Q: What surface of the target does the binder cover?

A: The binder, a nanobody, covers a short helix, nearby strands and adjoining loops on the ClpXP protease specificity-enhancing factor from Betaproteobacteria. All structures and binding outcomes here are computed, and none is measured.

Q: Each chain is numbered sequentially, without an antibody numbering scheme.

The target: MDKKKPYLIKAIYDWCLNENTTPFLTVRLNGKSVVPIQFINEAEITLNISASATNGLSFNENDISFKARFNGIEEYLSIDYIEITAIFSKEDGDGLLFEVNTNNESSKQNSYKNSHLKVIK

The starting nanobody, our first template: QVQLQESGGGLVQAGGSLRLSCAASGYTISSLDMGWYRQAPGKEREFVAAINRGGGTNYADSVKGRFTISRDNAKNTVYLQMNSLKPEDTAVYYCAAADVSEPRKYYWGQGTQVTVSS

Computed backbone of the complex, before any changes:
């Protein structure tokens, strides 16, 4: 994992807070992140990590951890930085994209189509 | 190693009810998040219902108000009560479990057929 990635994610998160916008994460699930069981069949998920949508949000060494409600039920999540494919402002559509190499073949299909996002390697 | 065995599937008339059971062995379900998925022919497997270790439940929009997931830790079994069944509920129903290991492990049952006739 690129050692700068956690810092870049935190920077965009903080930018969203300062602009009163909603930080969204996209995550390509590959077994390292902890998500509610209703999402385990998804290849990719998008999460609202704003202060109003989360409880106990923490940027740790290897993951972002928090609790969030899904249909009124609070669930624990741990999102491994290696599986994060983007962080962006919902309202602006601007942020950062990250390349995720999940195997030797590196299959970069059509992962995300926000025109304001830039891929970080 | 966790083994999951579904039962209770069958043929039922529209508007009827069925209760599915998922018996777990090799692990205590109190340490697992449990759920139900279903797959109709020619379609992708879809989420139906989940119950976490703390007893919190989640449902797909298509089954809310009709289906109820529950667990009995003493019997090591998870249930799906299905009421007001519709032909669209016809599918193979799979029990699923997730543990808290790293990397996280997921377990699937072999499935039980539910057929709802109109």
């Amino acid at each position: 994992m690129d050692k700068k990635k956690p810092y870049l994610i935190k920077a965009i998160y903080d930018w969203c807070l300062n602009e009163n916008t909603t930080p969204f994460l996209t995550v390509r699930l590959n077994g390292k992140s902890v998500v509610p069981i209703q999402f385990i069949n998804e290849a990719e998920i998008t999460l609202n990590i704003s202060a109003s949508a989360t409880n106990g949000l923490s940027f740790n060494e290897n993951d972002i951890s928090f609790k969030a409600r899904f249909n009124g039920i609070e669930e624990y999540l741990s999102i491994d930085y290696i599986e994060i494919t983007a962080i962006f402002s919902k309202e602006d559509g601007d942020g950062l994209l990250f390349e995720v190499n999940t195997n030797n073949e590196s299959s970069k299909q059509n992962s995300y189509k926000n025109s304001h996002l830039k891929v970080i390697k | 190693q966790v083994q999951l065995q579904e039962s209770g599937g069958g043929l039922v008339q529209a508007g009827g009810s069925l209760r599915l059971s998922c018996a777990a062995s090799g692990y205590t379900i109190s340490s697992l998040d449990m759920g139900w998925y279903r797959q109709a022919p020619g379609k992708e497997r879809e989420f139906v219902a989940a119950i976490n270790r703390g007893g919190g439940t989640n449902y797909a929009d298509s089954v809310k108000g009709r289906f109820t997931i529950s667990r009995d830790n003493a019997k090591n079994t998870v249930y799906l009560q299905m009421n007001s069944l519709k032909p669209e509920d016809t599918a193979v129903y799979y029990c699923a479990a997730a543990d808290v290991s790293e990397p996280r492990k997921y377990y699937w049952g072999q499935g039980t057929q539910v057929t709802v006739s109109s």

What does Lys105Arg do in the binder's CDR3?

A: Lys105 has no steady contact with the target. The mutation is predicted to strengthen binding, and this design becomes the template. Arginine makes no steady contact either, but binder Val100 now meets target Val34, and binder Arg104 trades a backbone hydrogen bond with target Gly31 for packing against Ser33. The effect is probably indirect, through the loop's shape.

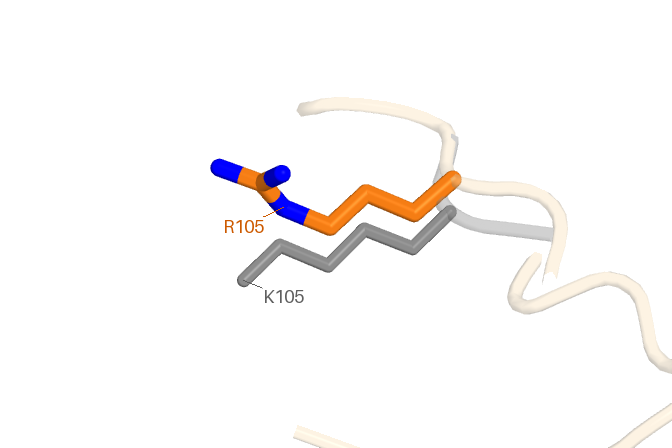
Lys105Arg, with the old side chain gray and the new one orange; target residues, blue in other close-ups, are too distant to appear. In every panel, a dashed line is a polar contact in that particular model; some don't hold up in repeat predictions, and the text doesn't count them.

Q: What about Ala96Arg, at the base of CDR3?

A: Ala96 grazes target Ile37 and Ile40. Arginine is predicted to weaken binding greatly, and no reliable pose emerges. A long, charged side chain probably fits poorly beside these hydrophobic residues.

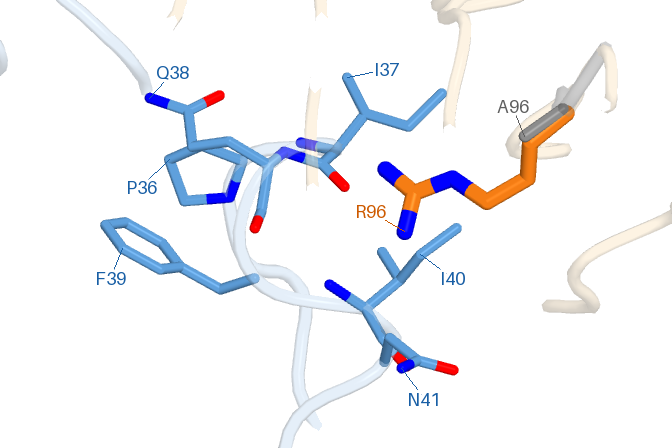
Ala96Arg laid onto the template's pose, with target Pro36 through Asn41.

Q: And Gly56Ala in CDR2?

A: Gly56 only brushes target Ile73. Predicted binding weakens, and the complex cannot be placed with confidence. The turn may need glycine's backbone freedom.

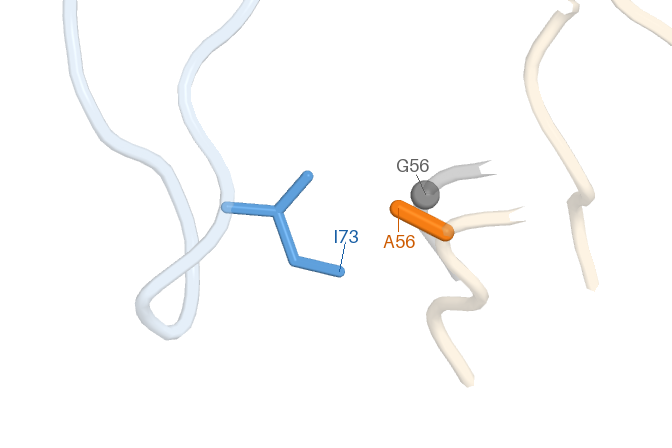
Gly56Ala beside target Ile73.

Q: How does Gly35Ser fare in CDR1?

A: Gly35 makes faint contact with target Ile37. The design is expected to bind far more weakly, and its pose is uncertain. Even a small polar side chain may crowd the space that Ile37 occupies.

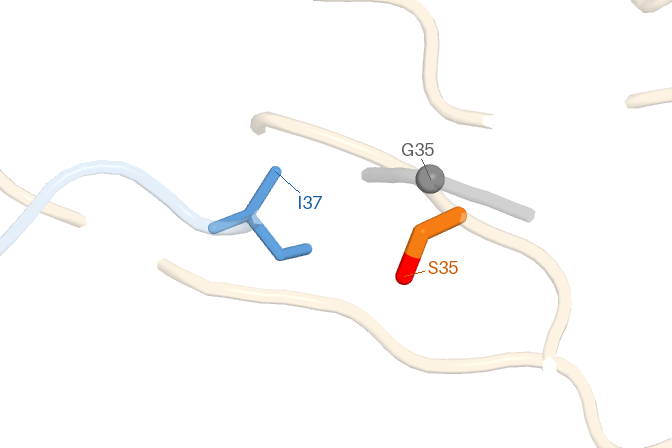
Gly35Ser beside target Ile37.

Q: What happens with Asp33Val, also in CDR1?

A: In the template, Asp33 lies at the edge of target Ile37. Valine is predicted to weaken binding sharply, leaving no dependable pose. A hydrophobic neighbor might seem to suit isoleucine, and the contacts do not explain the loss.

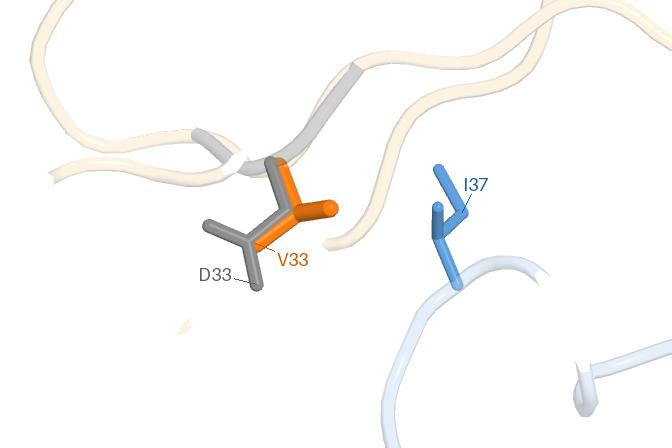
Asp33Val laid onto the template's pose, near target Ile37.

Q: What does Arg104Lys do in CDR3?

A: Arg104 rests against target Ser33 and Val34 and hydrogen-bonds to the backbones of Ser33 and Val35. Lysine is predicted to strengthen binding, so it joins Arg105 in the template. It reaches a different spot, forming a salt bridge with target Asp63 and both packing and hydrogen-bonding with Ser78.

Binder Tyr37 and Phe47 also settle against target Ile37, and Tyr37 bonds to the backbone of target Ile40, while binder Asn58 loses its bond to target Asn71. The new charge pair and closer seating on the helix may both help.

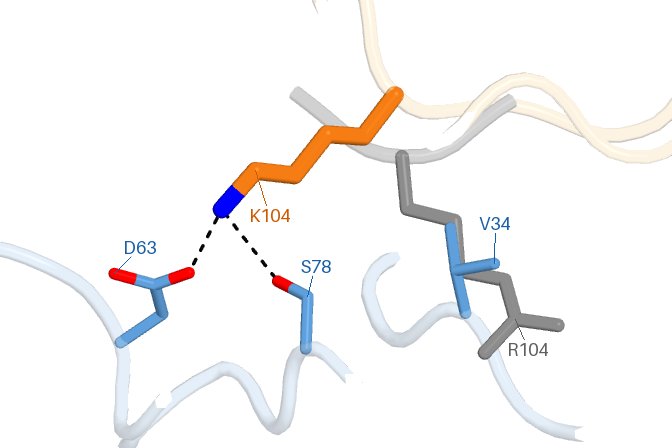
Arg104Lys, with the old binder laid onto the new pose, near target Val34, Asp63 and Ser78.

Q: And Tyr106Trp, further along CDR3?

A: Tyr106 packs against target Val34 and Ile40 and hydrogen-bonds to the backbone of Val35. Tryptophan brings a large predicted drop in binding, with no trustworthy pose. Its bigger ring may not fit, and it lacks tyrosine's hydroxyl.

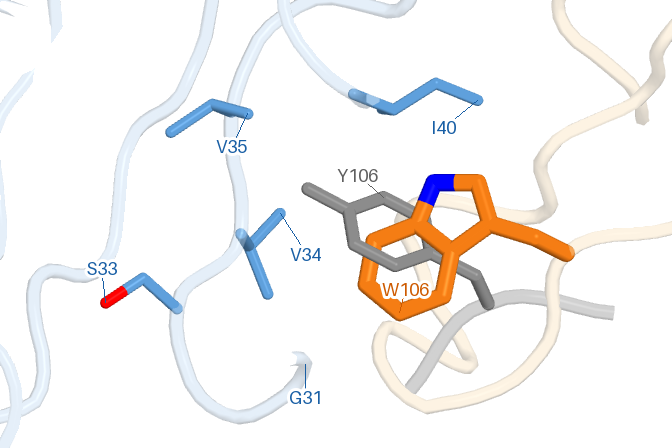
Tyr106Trp among target Ser33, Val34, Val35 and Ile40.

Q: What about Tyr106Glu?

A: This replaces the same ring between target Val34 and Ile40. Modelled binding is much weaker, and the pose is again unresolved. A carboxylate is probably a poor partner for two hydrophobic side chains, and it cannot donate a hydrogen bond to the backbone.

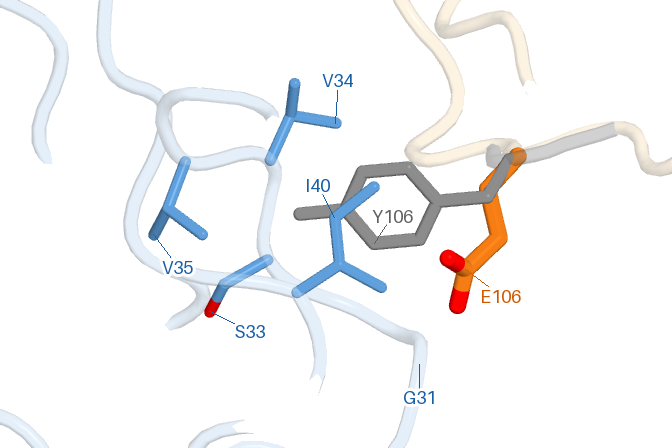
Tyr106Glu laid onto the template's pose, near target Val34, Val35 and Ile40.

Q: How does Tyr106Ser compare with the template?

A: Serine has a hydroxyl but no ring to cover target Val34 and Ile40. It is predicted to weaken binding greatly. Ser106 hardly reaches Ile40 and the pose shifts, with binder Phe47 and Ala50 leaving target Ile37 and binder Val100 leaving target Tyr76. Serine seems too short to do either of tyrosine's jobs.

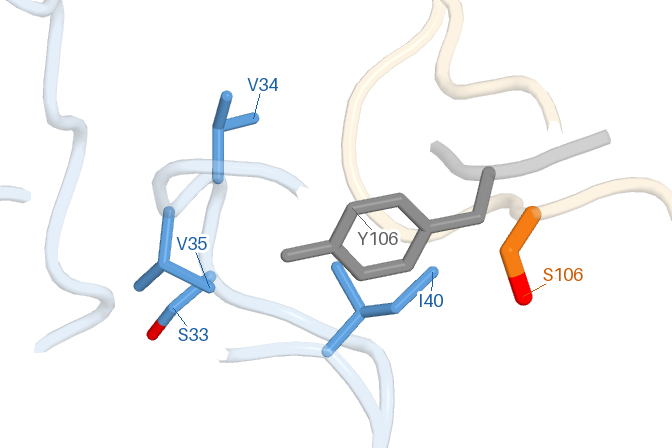
Tyr106Ser near target Val34, Val35 and Ile40.

Q: What does Lys104His do?

A: Lys104 pairs with target Asp63 and bonds to Ser78. With histidine, the prediction is weaker binding. It only skims target Gly31, Ser33 and Val34. Binder Asn58 regains target Asn71, but binder Tyr37 and Phe47 lose target Ile37, and Tyr106 loses target Val34. Shorter and mostly uncharged, histidine probably cannot replace lysine's reach or charge.

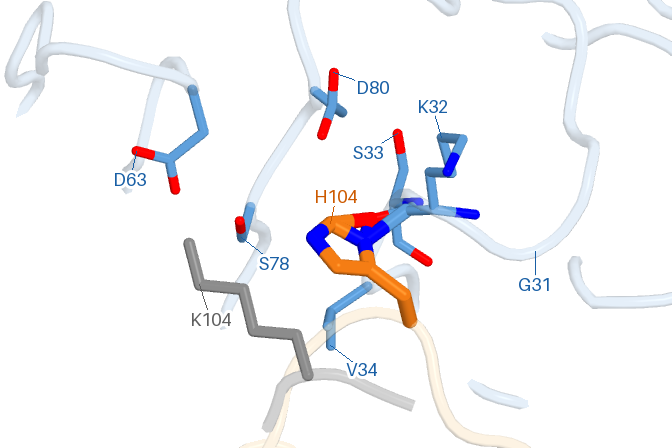
Lys104His with target Gly31 through Val34, Asp63 and Ser78.

Q: And Tyr106Phe?

A: This removes just the hydroxyl from the residue that bonds to target Val35 and packs against Val34 and Ile40. Binding is predicted to weaken markedly. Phe106 keeps only Ile40, and new contacts from binder Asn58 to target Asn71 and binder Lys104 to target Val34 do not compensate. The hydroxyl likely anchors the ring to the target's backbone.

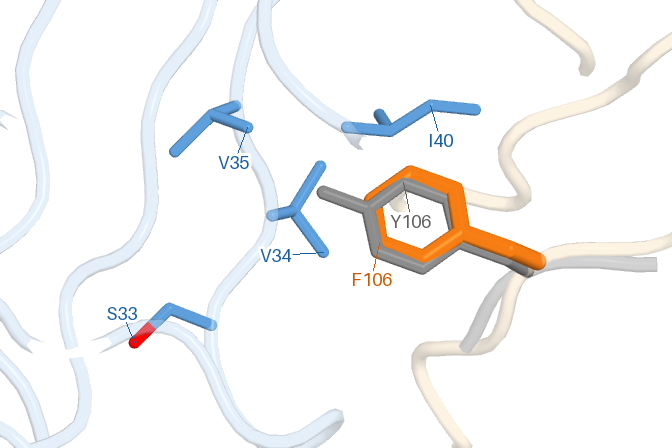
Tyr106Phe near target Val34, Val35 and Ile40.

Q: What happens with Gly56Gln?

A: Gly56 is the CDR2 residue in slight contact with target Ile73. Glutamine is expected to weaken binding substantially. It does pack against Ile73, but binder Tyr37 and Phe47 lose their packing on target Ile37, and Tyr37 loses its bond to target Ile40. Together with the alanine result, this suggests that a side chain here disturbs the turn or the binder's seating.

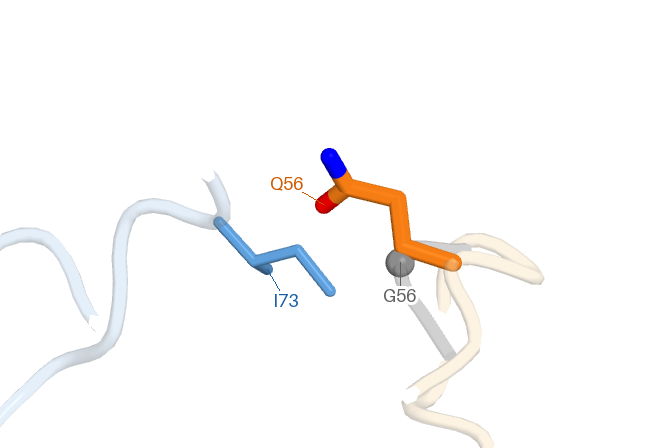
Gly56Gln beside target Ile73.

Q: What about Val100Phe in CDR3?

A: Val100 contacts target Val34 and Tyr76. Phenylalanine is predicted to strengthen binding greatly and is carried into the template. It keeps both contacts and extends to target Leu77 and Ser78, while binder Arg53 comes to rest on Tyr76. Lys104 loses its hydrogen bond to Ser78 but still packs there. The broad ring probably fills a patch that valine only partly covers.

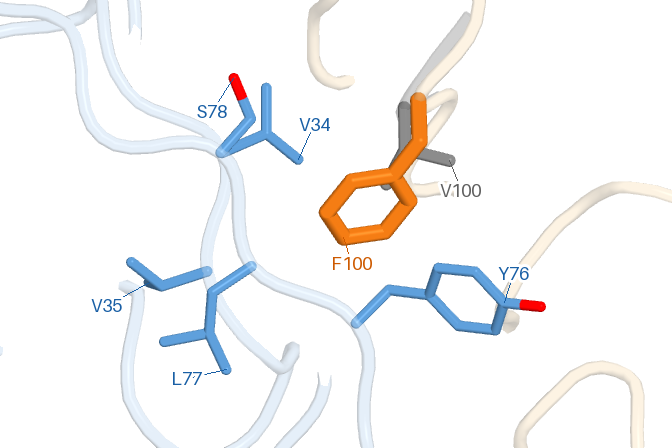
Val100Phe among target Val34, Tyr76, Leu77 and Ser78.

Q: How does Lys104Gln fare?

A: In this template, the steady contact of Lys104 is with target Ser78. A large loss of binding is predicted. Glutamine lies against target Val34 instead. As with histidine, a shorter, neutral residue leaves Ser78, and the missing positive charge near target Asp63 may also matter.

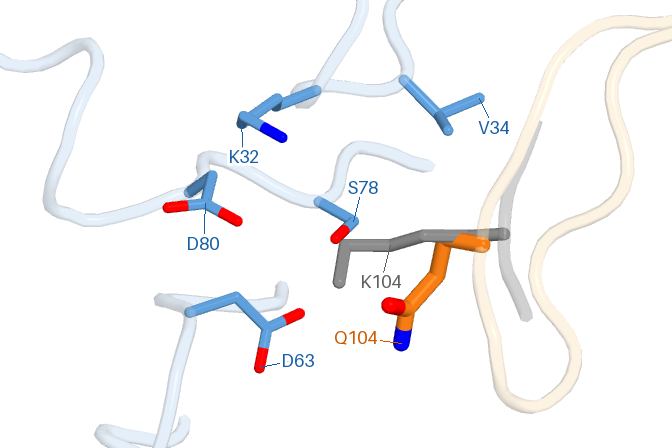
Lys104Gln near target Val34, Asp63 and Ser78.

Q: And Ala50Thr in CDR2?

A: Ala50 sits against target Ile37. Threonine is predicted to weaken binding severely, and no convincing pose is found. Its branched, partly polar side chain may leave Ile37 too little room.

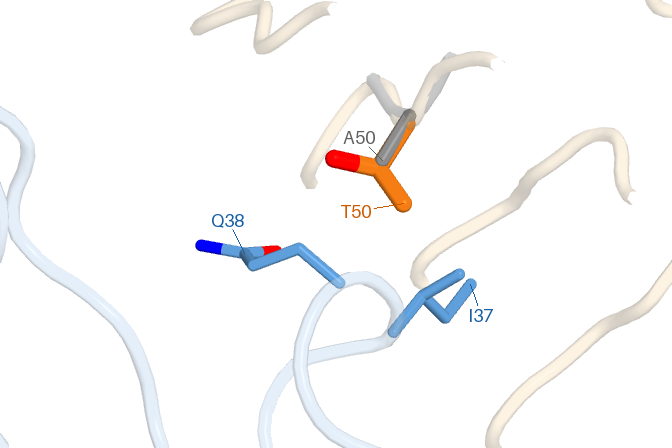
Ala50Thr laid onto the template's pose, near target Ile37 and Gln38.

Q: What does Phe100Ile do?

A: Phe100 spans target Val34, Tyr76, Leu77 and Ser78. The design's modelled binding is far weaker. Isoleucine reaches only Val34 and Tyr76, as valine does, and binder Ala98 loses contact with target Ile37. Hydrophobicity alone seems insufficient without the ring's reach.

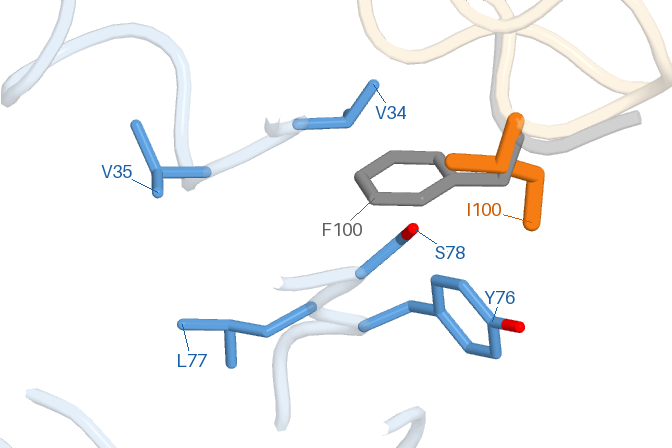
Phe100Ile among target Val34, Tyr76, Leu77 and Ser78.

Q: What about Tyr106Lys?

A: Tyr106 still packs against target Val34 and Ile40 and bonds to Val35. Lysine is predicted to weaken binding heavily. It scarcely meets Ile40, binder Tyr37 and Asn52 lose their bonds to the backbones of target Ile40 and Glu74, respectively, and binder Arg53 leaves target Tyr76. A flexible, charged chain apparently cannot replace a rigid ring with a well-placed hydroxyl.

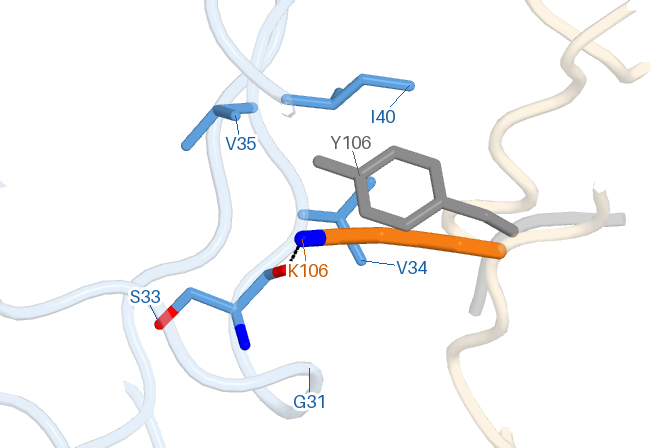
Tyr106Lys near target Val34, Val35 and Ile40.

Q: Which design is best overall?

A: The one combining Lys105Arg, Arg104Lys and Val100Phe. It is predicted to bind far more strongly than the starting nanobody, and its interface is modelled with confidence.

Its sequence: QVQLQESGGGLVQAGGSLRLSCAASGYTISSLDMGWYRQAPGKEREFVAAINRGGGTNYADSVKGRFTISRDNAKNTVYLQMNSLKPEDTAVYYCAAADFSEPKRYYWGQGTQVTVSS

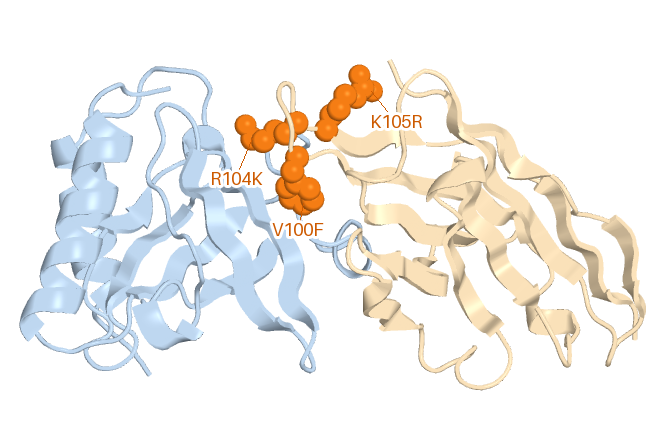
The final complex, with the target pale blue, the binder pale orange and the changed side chains as orange spheres.

Q: What does this target want from a binder?

A: The predictions favor close packing around the target's Ile37 and Ile40, supplied by binder Tyr37, Phe47, Ala50, Ala98, Tyr106 and Trp108. Around them, binder Arg45 hydrogen-bonds to target Asn41, and binder Asn52 and Asn58 to target Glu75, though these positions are untested.

In CDR3, they favor phenylalanine at 100 to span target Val34 and Tyr76 through Ser78, lysine at 104 to reach target Ser78, and tyrosine at 106 to combine packing with a bond to the backbone of target Val35. Arginine at 105 seems to help indirectly.

They disfavor shorter neutral residues at 104, branched aliphatic ones at 100, and every tested replacement for Tyr106. They also argue against added bulk at binder Gly35, Ala50, Gly56 and Ala96, where small residues appear to let the surfaces meet. Binder Asp33 is preferred over valine, despite lying near the like charge of target Glu75.